Fitting a minibinder to a Massilia DUF2004 protein

How do you grip a surface that is both greasy and charged? This site on a DUF2004 domain-containing protein from Massilia mixes aromatic rings with acidic side chains, and covering either means displacing water. Our binder is a helical miniprotein of 68 residues. Every structure and outcome here is computed rather than measured.

Target: MEKTIPYFGAIDLALPNEYNEAIYSVDGREIDLSLAFFNAFEGEDGITEFSAVKDLDPAVLDRVARFMEELDSKIALAQAACIADFHANGEVRDTYIDHHLSEFSPEELAALIDGTDASLPVEERMLAKLHLCHIGLHPMPDESDGSFAMFDFTFGEDLTNYVVAVKFAEDGTIQSVDVES

Starting binder: DEDEEELLEALERDSENILDLLYDFFRSNGFDESLRRLFRFFFSSGHIPRKVKRKFLKFVSIFYRKFR

Modelled complex:
């Protein structure tokens, strides 16, 4: 038995793929989407048994489909959260941008900020280049980190292994903005 | 950790033998222990790029479908 959801298509309820990929196309860009049904993996002392999902509750897919409604609005909220975090001297500014400013060569930095407003400080020019590259959904109820979705922003997946992760609850509220790799 | 590092290198290079490496890992260590070791290796370290972690998840999912 299958259930169809936006972007990811038909999902086999009896024995679903544990990891699913799709593409969201917006404004001439492609954003990678993923949908994972792996059970939560906890740290060393709280190791949760990892098992393949069988007989997926279709309500899980209903929650994914509802989250994926108005995706453009959630993308805008996530981008705004990165900007707000920057202006609050949070991890976007003090960890992500400062790290890359110190690590990029002058040529790399110039290429990154080319075409941005030259009257702005370099950090704000860099902020303008932070863009969404991936949206990951982890809808299983026993998820160990508690987030339903994670929106990854980067200067470029070929330039850096680090992302700014904007973590969402199922109801579309933002739980945190973190620098991760 | 030599076997985990070999799998990491294969994922980084998009090698054609990734499923063979997974198969060998699972045969050598058993199903439950293999999952625990691989997930710990790939998700307990901050040094493994998220793009590589996603490739890992993709190939584990493929492996489950082929060899389960």
């Amino acid at each position: 038995m299958e259930k169809t959801i936006p972007y990811f298509g038909a999902i086999d309820l009896a024995l679903p793929n544990e990891y699913n990929e799709a593409i969201y196309s917006v404004d001439g860009r492609e954003i990678d989407l993923s949908l994972a049904f792996f059970n939560a993996f906890e740290g060393e002392d709280g190791i949760t048994e990892f098992s393949a999902v069988k007989d997926l509750d279709p309500a899980v897919l209903d929650r994914v489909a509802r989250f994926m409604e108005e995706l453009d609005s959630k993308i805008a909220l996530a981008q705004a959260a990165c900007i707000a975090d920057f202006h609050a001297n949070g991890e976007v500014r003090d960890t992500y941008i400062d790290h890359h400013l110190s690590e990029f060569s002058p040529e790399e930095l110039a290429a990154l900020i080319d075409g941005t407003d030259a009257s702005l400080p370099v950090e704000e020019r860099m902020l303008a280049k932070l863009h969404l590259c991936h949206i990951g959904l982890h809808p299983m109820p026993d998820e160990s980190d508690g987030s339903f979705a994670m929106f990854d922003f980067t200067f470029g997946e070929d330039l850096t292994n680090y992302v700014v992760a904007v973590k969402f609850a199922e109801d579309g509220t933002i739980q945190s903005v973190d620098v991760e790799s | 950790d030599e076997d985990e590092e070999e799998l990491l290198e294969a994922l980084e290079r998009d090698s054609e033998n990734i499923l063979d490496l997974l198969y060998d890992f699972f045969r050598s260590n058993g199903f439950d222990e293999s999952l625990r070791r691989l997930f710990r290796f790939f998700f307990s370290s901050g040094h493994i790029p998220r793009k590589v972690k996603r490739k890992f998840l993709k190939f584990v999912s493929i492996f489950y479908r082929k060899f389960r």

Swaps are always in the binder, and each mutant is compared with the parent, the best design so far.

Q: Phe39 rests against target Phe38 and Phe50, Arg65 hydrogen-bonds to target Asn17, and Arg68 touches target Leu15 and pairs with Glu18. Do Phe39 to Val, Arg65 to Thr and Arg68 to Tyr make binding less effective?

A: Yes, predicted binding is less effective. Val39 trades target Phe38 for Thr48, Thr65 keeps the hydrogen bond, and Tyr68 finds no lasting partner. The blame cannot be divided.

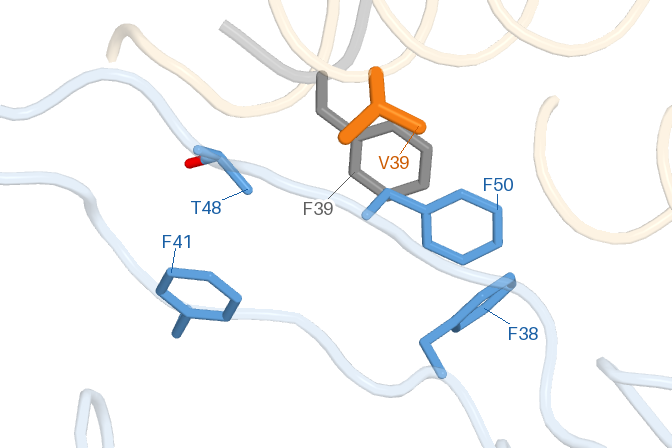
Phe39 to Val near target Phe38 and Phe50, with the old side chain gray, the new orange and target residues blue. These views use one predicted model apiece and draw its polar contacts as dashes; the text counts only contacts that most of the models share.

Q: Arg50 forms salt bridges with target Asp152 and Glu180, and Arg54 with target Glu157. Which ranks higher, the parent or a mutant combining Arg50 to Val, Arg54 to Asp and Phe39 to Val?

A: The parent is predicted to bind far more strongly. The mutant cannot be placed reliably, plausibly because it removes positive charges and adds a negative one opposite an acidic patch.

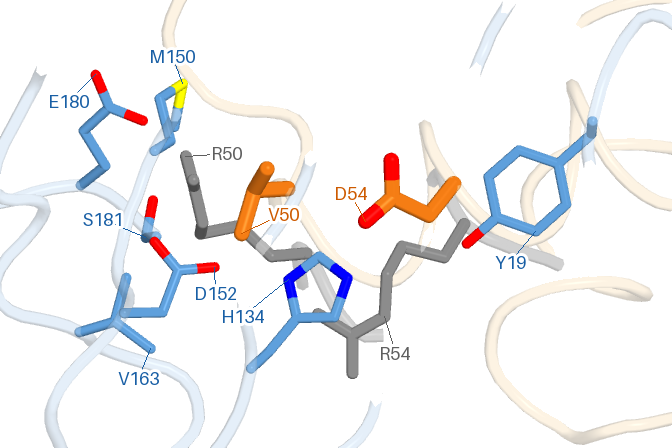
Arg50 to Val and Arg54 to Asp, near target His134, Asp152 and Glu180.

Q: Leu57 lies against target Tyr19 and Phe38. Does Leu57 to Ile make the binder stickier?

A: No, it is modelled as less sticky. Ile57 touches the same rings, so the contacts do not explain the drop.

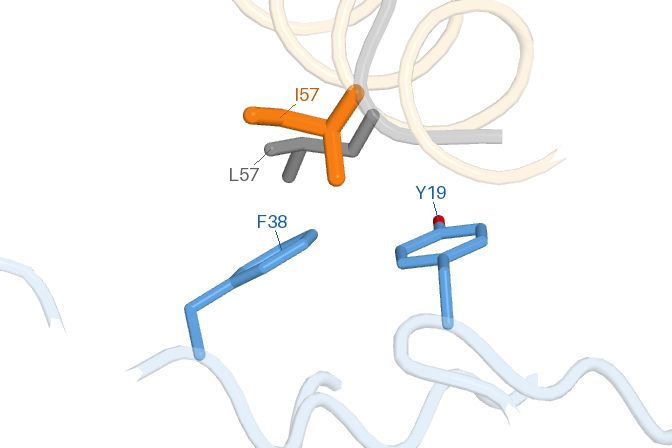
Leu57 to Ile beside target Tyr19 and Phe38.

Q: Leu35 grazes target Phe50, Phe39 meets target Phe38 and Phe50, and Tyr64 lies against target Glu18 and Ala52. Do Leu35 to Phe, Phe39 to Leu and Tyr64 to Leu leave binding better or worse?

A: Neither; predicted binding is about equal, so the parent stays. Phe35 and Leu39 both press on target Phe50, and Leu64 keeps target Glu18. The new ring may offset packing lost elsewhere.

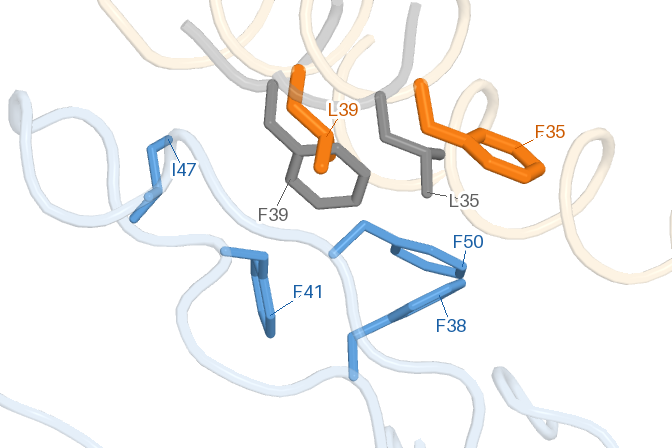
Phe39 to Leu and Leu35 to Phe, near target Phe38 and Phe50.

Q: Ser28 and Asp32 have no regular target partners. With Ser28 to Glu and Asp32 to Lys, is binding tighter or looser?

A: Neither; the mutant is expected to bind about as well. The new side chains do not engage the target either.

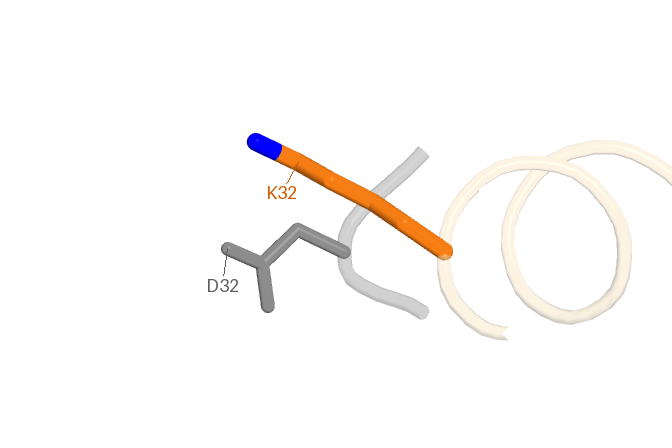
Asp32 to Lys, with no target residue near enough to draw.

Q: Arg54 leans on target His134 while pairing with Glu157. Does Arg54 to Ala render the binder less effective?

A: Yes, by prediction. The binder shifts, and Ala54 touches target Tyr19 instead. This lone swap suggests that arginine's reach and charge matter here.

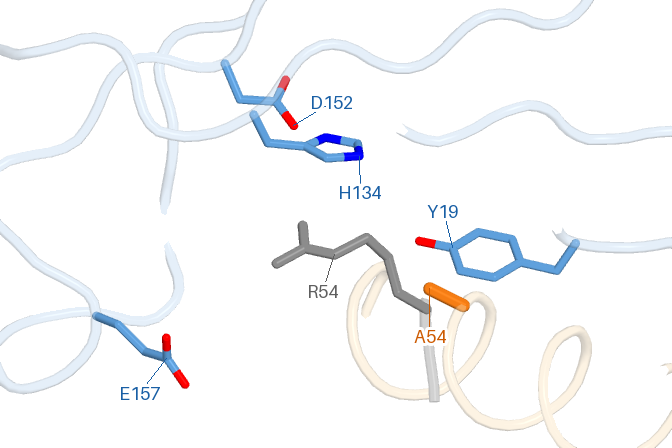
Arg54 to Ala among target Tyr19, His134, Asp152 and Glu157.

Q: Ile48 brushes target Ser181, while Arg50 supplements its salt bridges by touching target Val163 and Ser181. How does Ile48 to Ala with Arg50 to Ile rank against the parent?

A: The parent's computed binding is far stronger, and the mutant has no convincing placement. A likely cause is that isoleucine, like valine, cannot pair with the target's acids, though neither swap is tested alone.

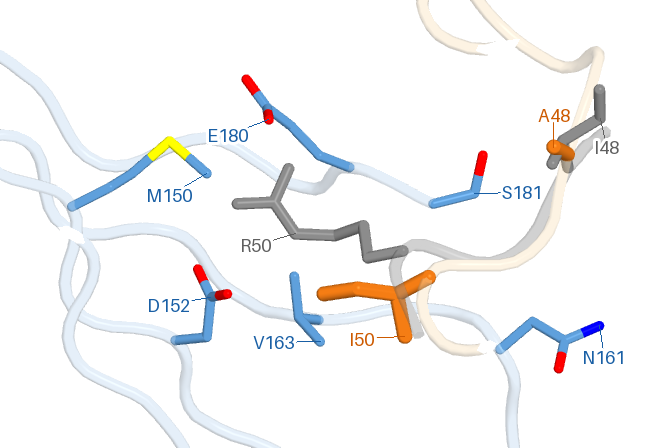
Arg50 to Ile and Ile48 to Ala, near target Asp152, Glu180 and Ser181.

Q: Lys53 skims target Ser181, and Arg54 engages target His134 and Glu157. Does Lys53 to Asn with Arg54 to Ala make the binder stickier?

A: No, it is predicted to be less sticky. Asn53 holds nothing, Ala54 meets target Tyr19, and the binder shifts again. Losing Arg54 could account for this by itself.

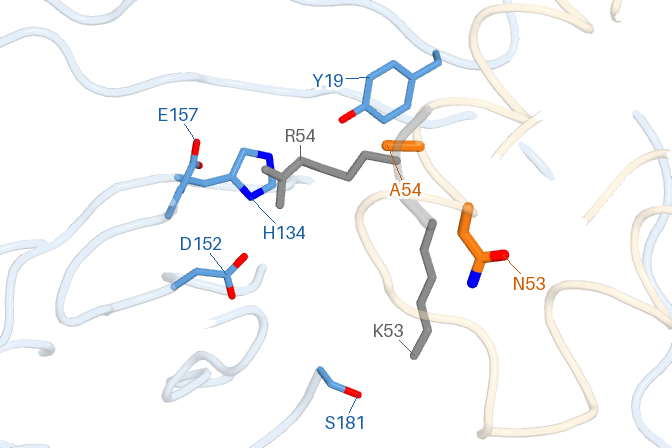
Arg54 to Ala and Lys53 to Asn, near target Tyr19, Glu157 and Ser181.

Q: Arg40 grazes target Ile47, Tyr64 meets target Glu18 and Ala52, and Arg68 pairs with that same glutamate. Are Arg40 to Ile, Tyr64 to Trp and Arg68 to Lys together better or worse?

A: Neither; computed binding is about equal. Ile40 settles against target Ile47 and Trp64 adds target Phe38 and Ser51, but Lys68 drops the salt bridge. Gains and losses may cancel.

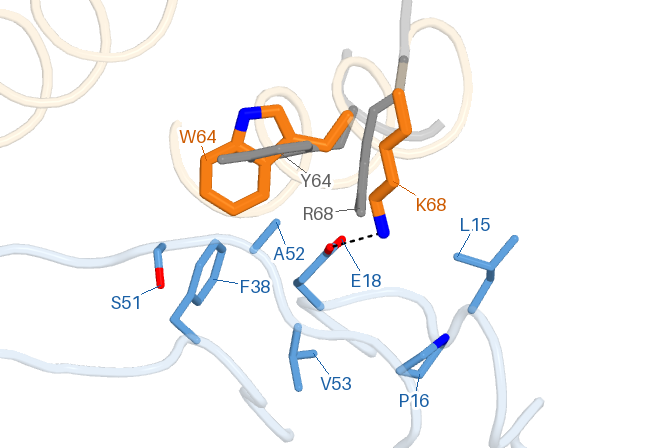
Tyr64 to Trp and Arg68 to Lys, near target Leu15, Glu18 and Phe38.

Q: Arg40 only just reaches target Ile47. Does Arg40 to Tyr tighten or loosen binding?

A: Neither, the prediction says. Tyr40 makes the same glancing contact, and the starting design remains the parent.

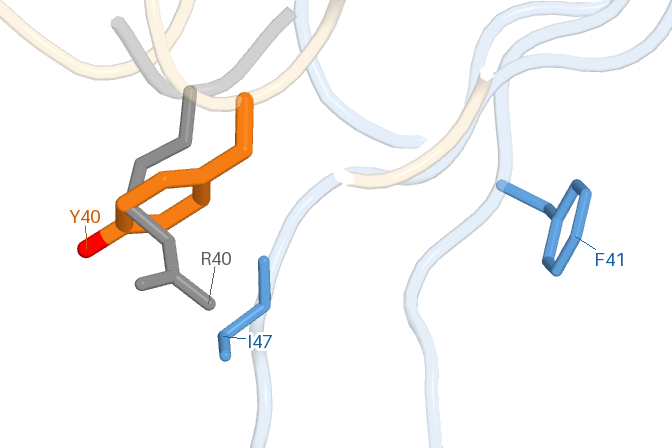
Arg40 to Tyr near target Phe41 and Ile47.

Q: Leu35 and Arg40 lightly touch target Phe50 and Ile47 respectively, and Tyr64 rests on target Glu18 and Ala52. Do Leu35 to Ile, Arg40 to Lys and Tyr64 to Arg make binding less effective?

A: No, it is predicted to be more effective, and this mutant becomes the parent. Ile35 nestles against target Glu18, Ser51 and Ala52. Lys40 pairs with target Glu49, while Arg64 pairs with target Glu18 and hydrogen-bonds to the backbone of Leu15. Elsewhere, binder Phe31 reaches target Leu15 and Ala52, and binder Asp32 pairs with target Lys54. Better charge matching and broader packing probably help, but no single swap can claim the gain.

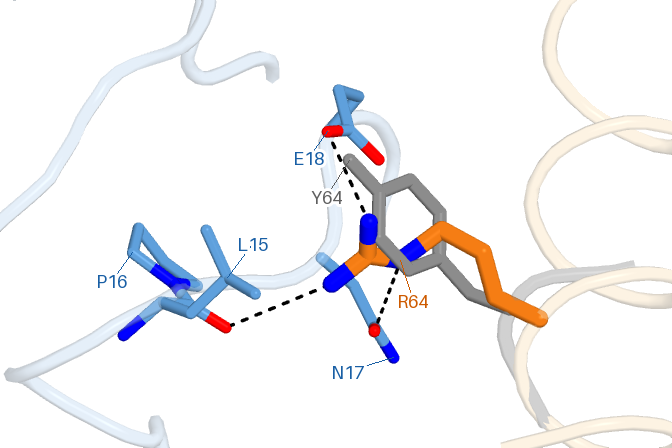
Tyr64 to Arg near target Leu15 and Glu18, with the old binder laid onto the new pose.

Q: Pro49 touches target Asn161, and Arg54 now bridges target Asp152 and Glu157. Which binds more strongly, the parent or Pro49 to Leu with Arg54 to Asn?

A: The parent, as modelled. Leu49 adds contact with target Ser181, but Asn54 leaves the acids for target Tyr19. Like alanine, it probably lacks the length and charge needed.

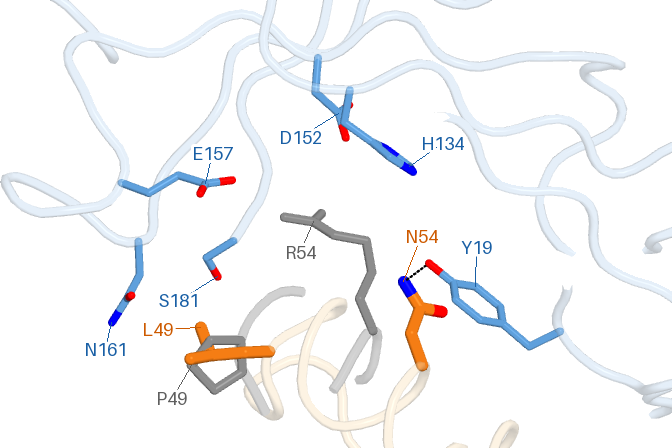
Arg54 to Asn and Pro49 to Leu, near target Tyr19, Glu157 and Asn161.

Q: Lys53 has no consistent target contact in this parent. Does Lys53 to Arg make the binder stickier?

A: Yes, it is predicted to be stickier, and the swap is kept. Arg53 merely brushes target Ser181, which hardly explains the gain.

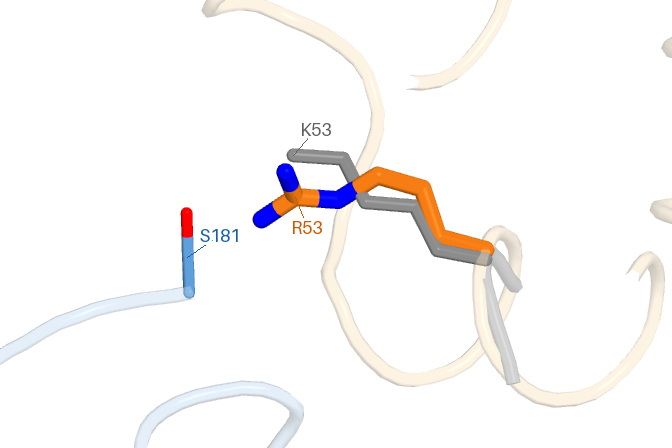
Lys53 to Arg beside target Ser181.

Q: Phe59 has no steady partner, while Ser61 touches target Tyr19 and hydrogen-bonds to its backbone. Do Phe59 to Tyr and Ser61 to Ala leave binding better or worse?

A: Better, by prediction, and both carry forward. Tyr59 stays unengaged, and Ala61 rests on target Tyr19 without the hydrogen bond. Alanine's preference for helices might help, but the swaps are not tested separately.

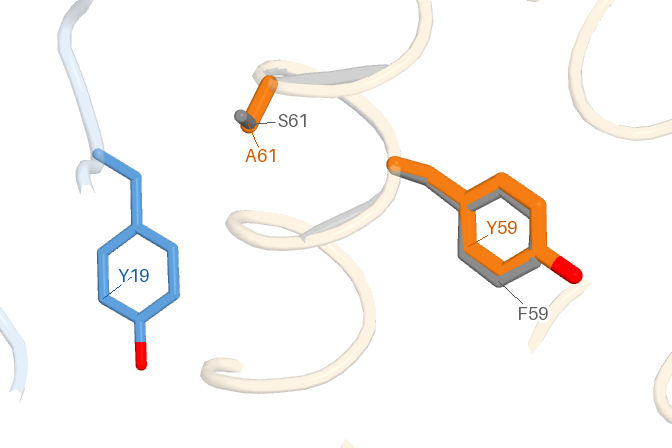
Ser61 to Ala and Phe59 to Tyr, with target Tyr19.

Q: Phe39 now sits against target Glu18, Phe38 and Phe50. Does Phe39 to His give tighter or looser binding?

A: Far looser in the prediction, so the parent stays. His39 keeps no stable contact. Its smaller, more polar ring probably suits this greasy patch poorly.

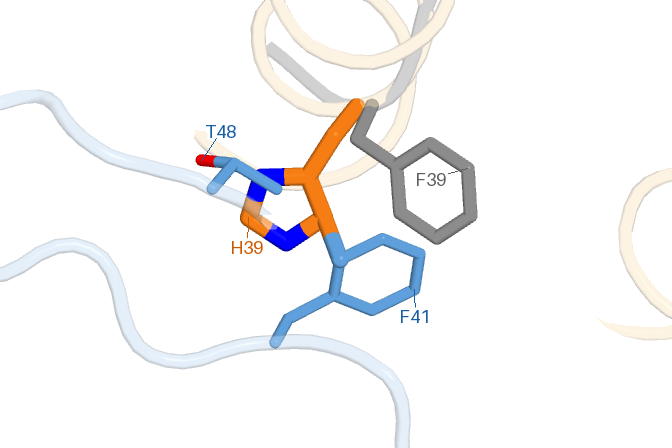
Phe39 to His near target Phe41 and Thr48, with the old binder laid onto the new pose.

Q: Phe31 covers target Leu15 and Ala52, and Pro49 grazes target Ser181. Do Phe31 to Met and Pro49 to Ser render the binder less effective?

A: Yes, predicted binding is much weaker. The binder shifts, Met31 loses touch, and Ser49 meets target Asn161. Lost ring packing, a floppier loop or both could be responsible.

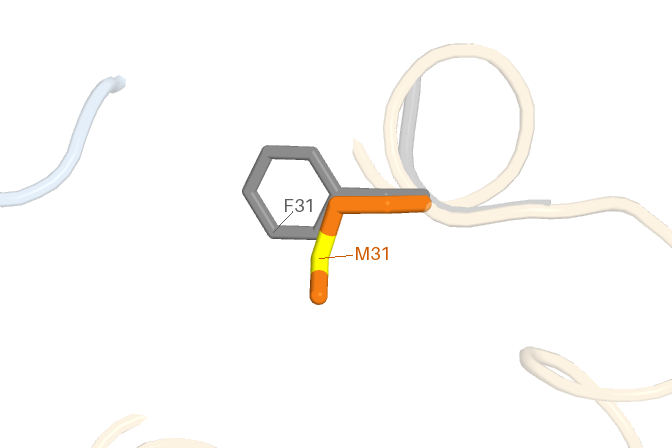
Phe31 to Met, with the old binder laid onto the new pose and no target residue near enough to draw.

The best design carries Leu35 to Ile, Arg40 to Lys, Lys53 to Arg, Phe59 to Tyr, Ser61 to Ala and Tyr64 to Arg. It is predicted to bind far better than the start, with a confidently modelled interface.

Final binder: DEDEEELLEALERDSENILDLLYDFFRSNGFDESIRRLFKFFFSSGHIPRKVRRKFLKYVAIFRRKFR

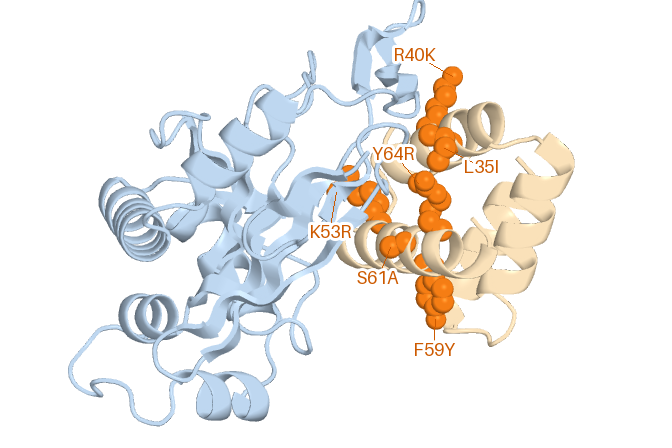
The final complex, with the target pale blue, the binder pale orange and changed side chains as orange spheres.

What does this target want? The predictions favor long, positive side chains facing its acids: Arg50 at target Asp152 and Glu180, and Arg54 at target Glu157. Lys40 at target Glu49 and Arg64 at target Glu18 extend the pattern, though they arrive together with Ile35, and Lys58 at target Glu21 goes untested.

They also favor well-fitted nonpolar groups: Phe39 against target Phe38 and Phe50, Phe31 and Ile35 around target Ala52, and Leu57 and Ala61 on target Tyr19. Arginine is preferred to lysine at binder position 53, for no evident reason. The choices they disfavor are short or nonpolar replacements for Arg50 and Arg54, histidine in place of Phe39, and isoleucine in place of Leu57.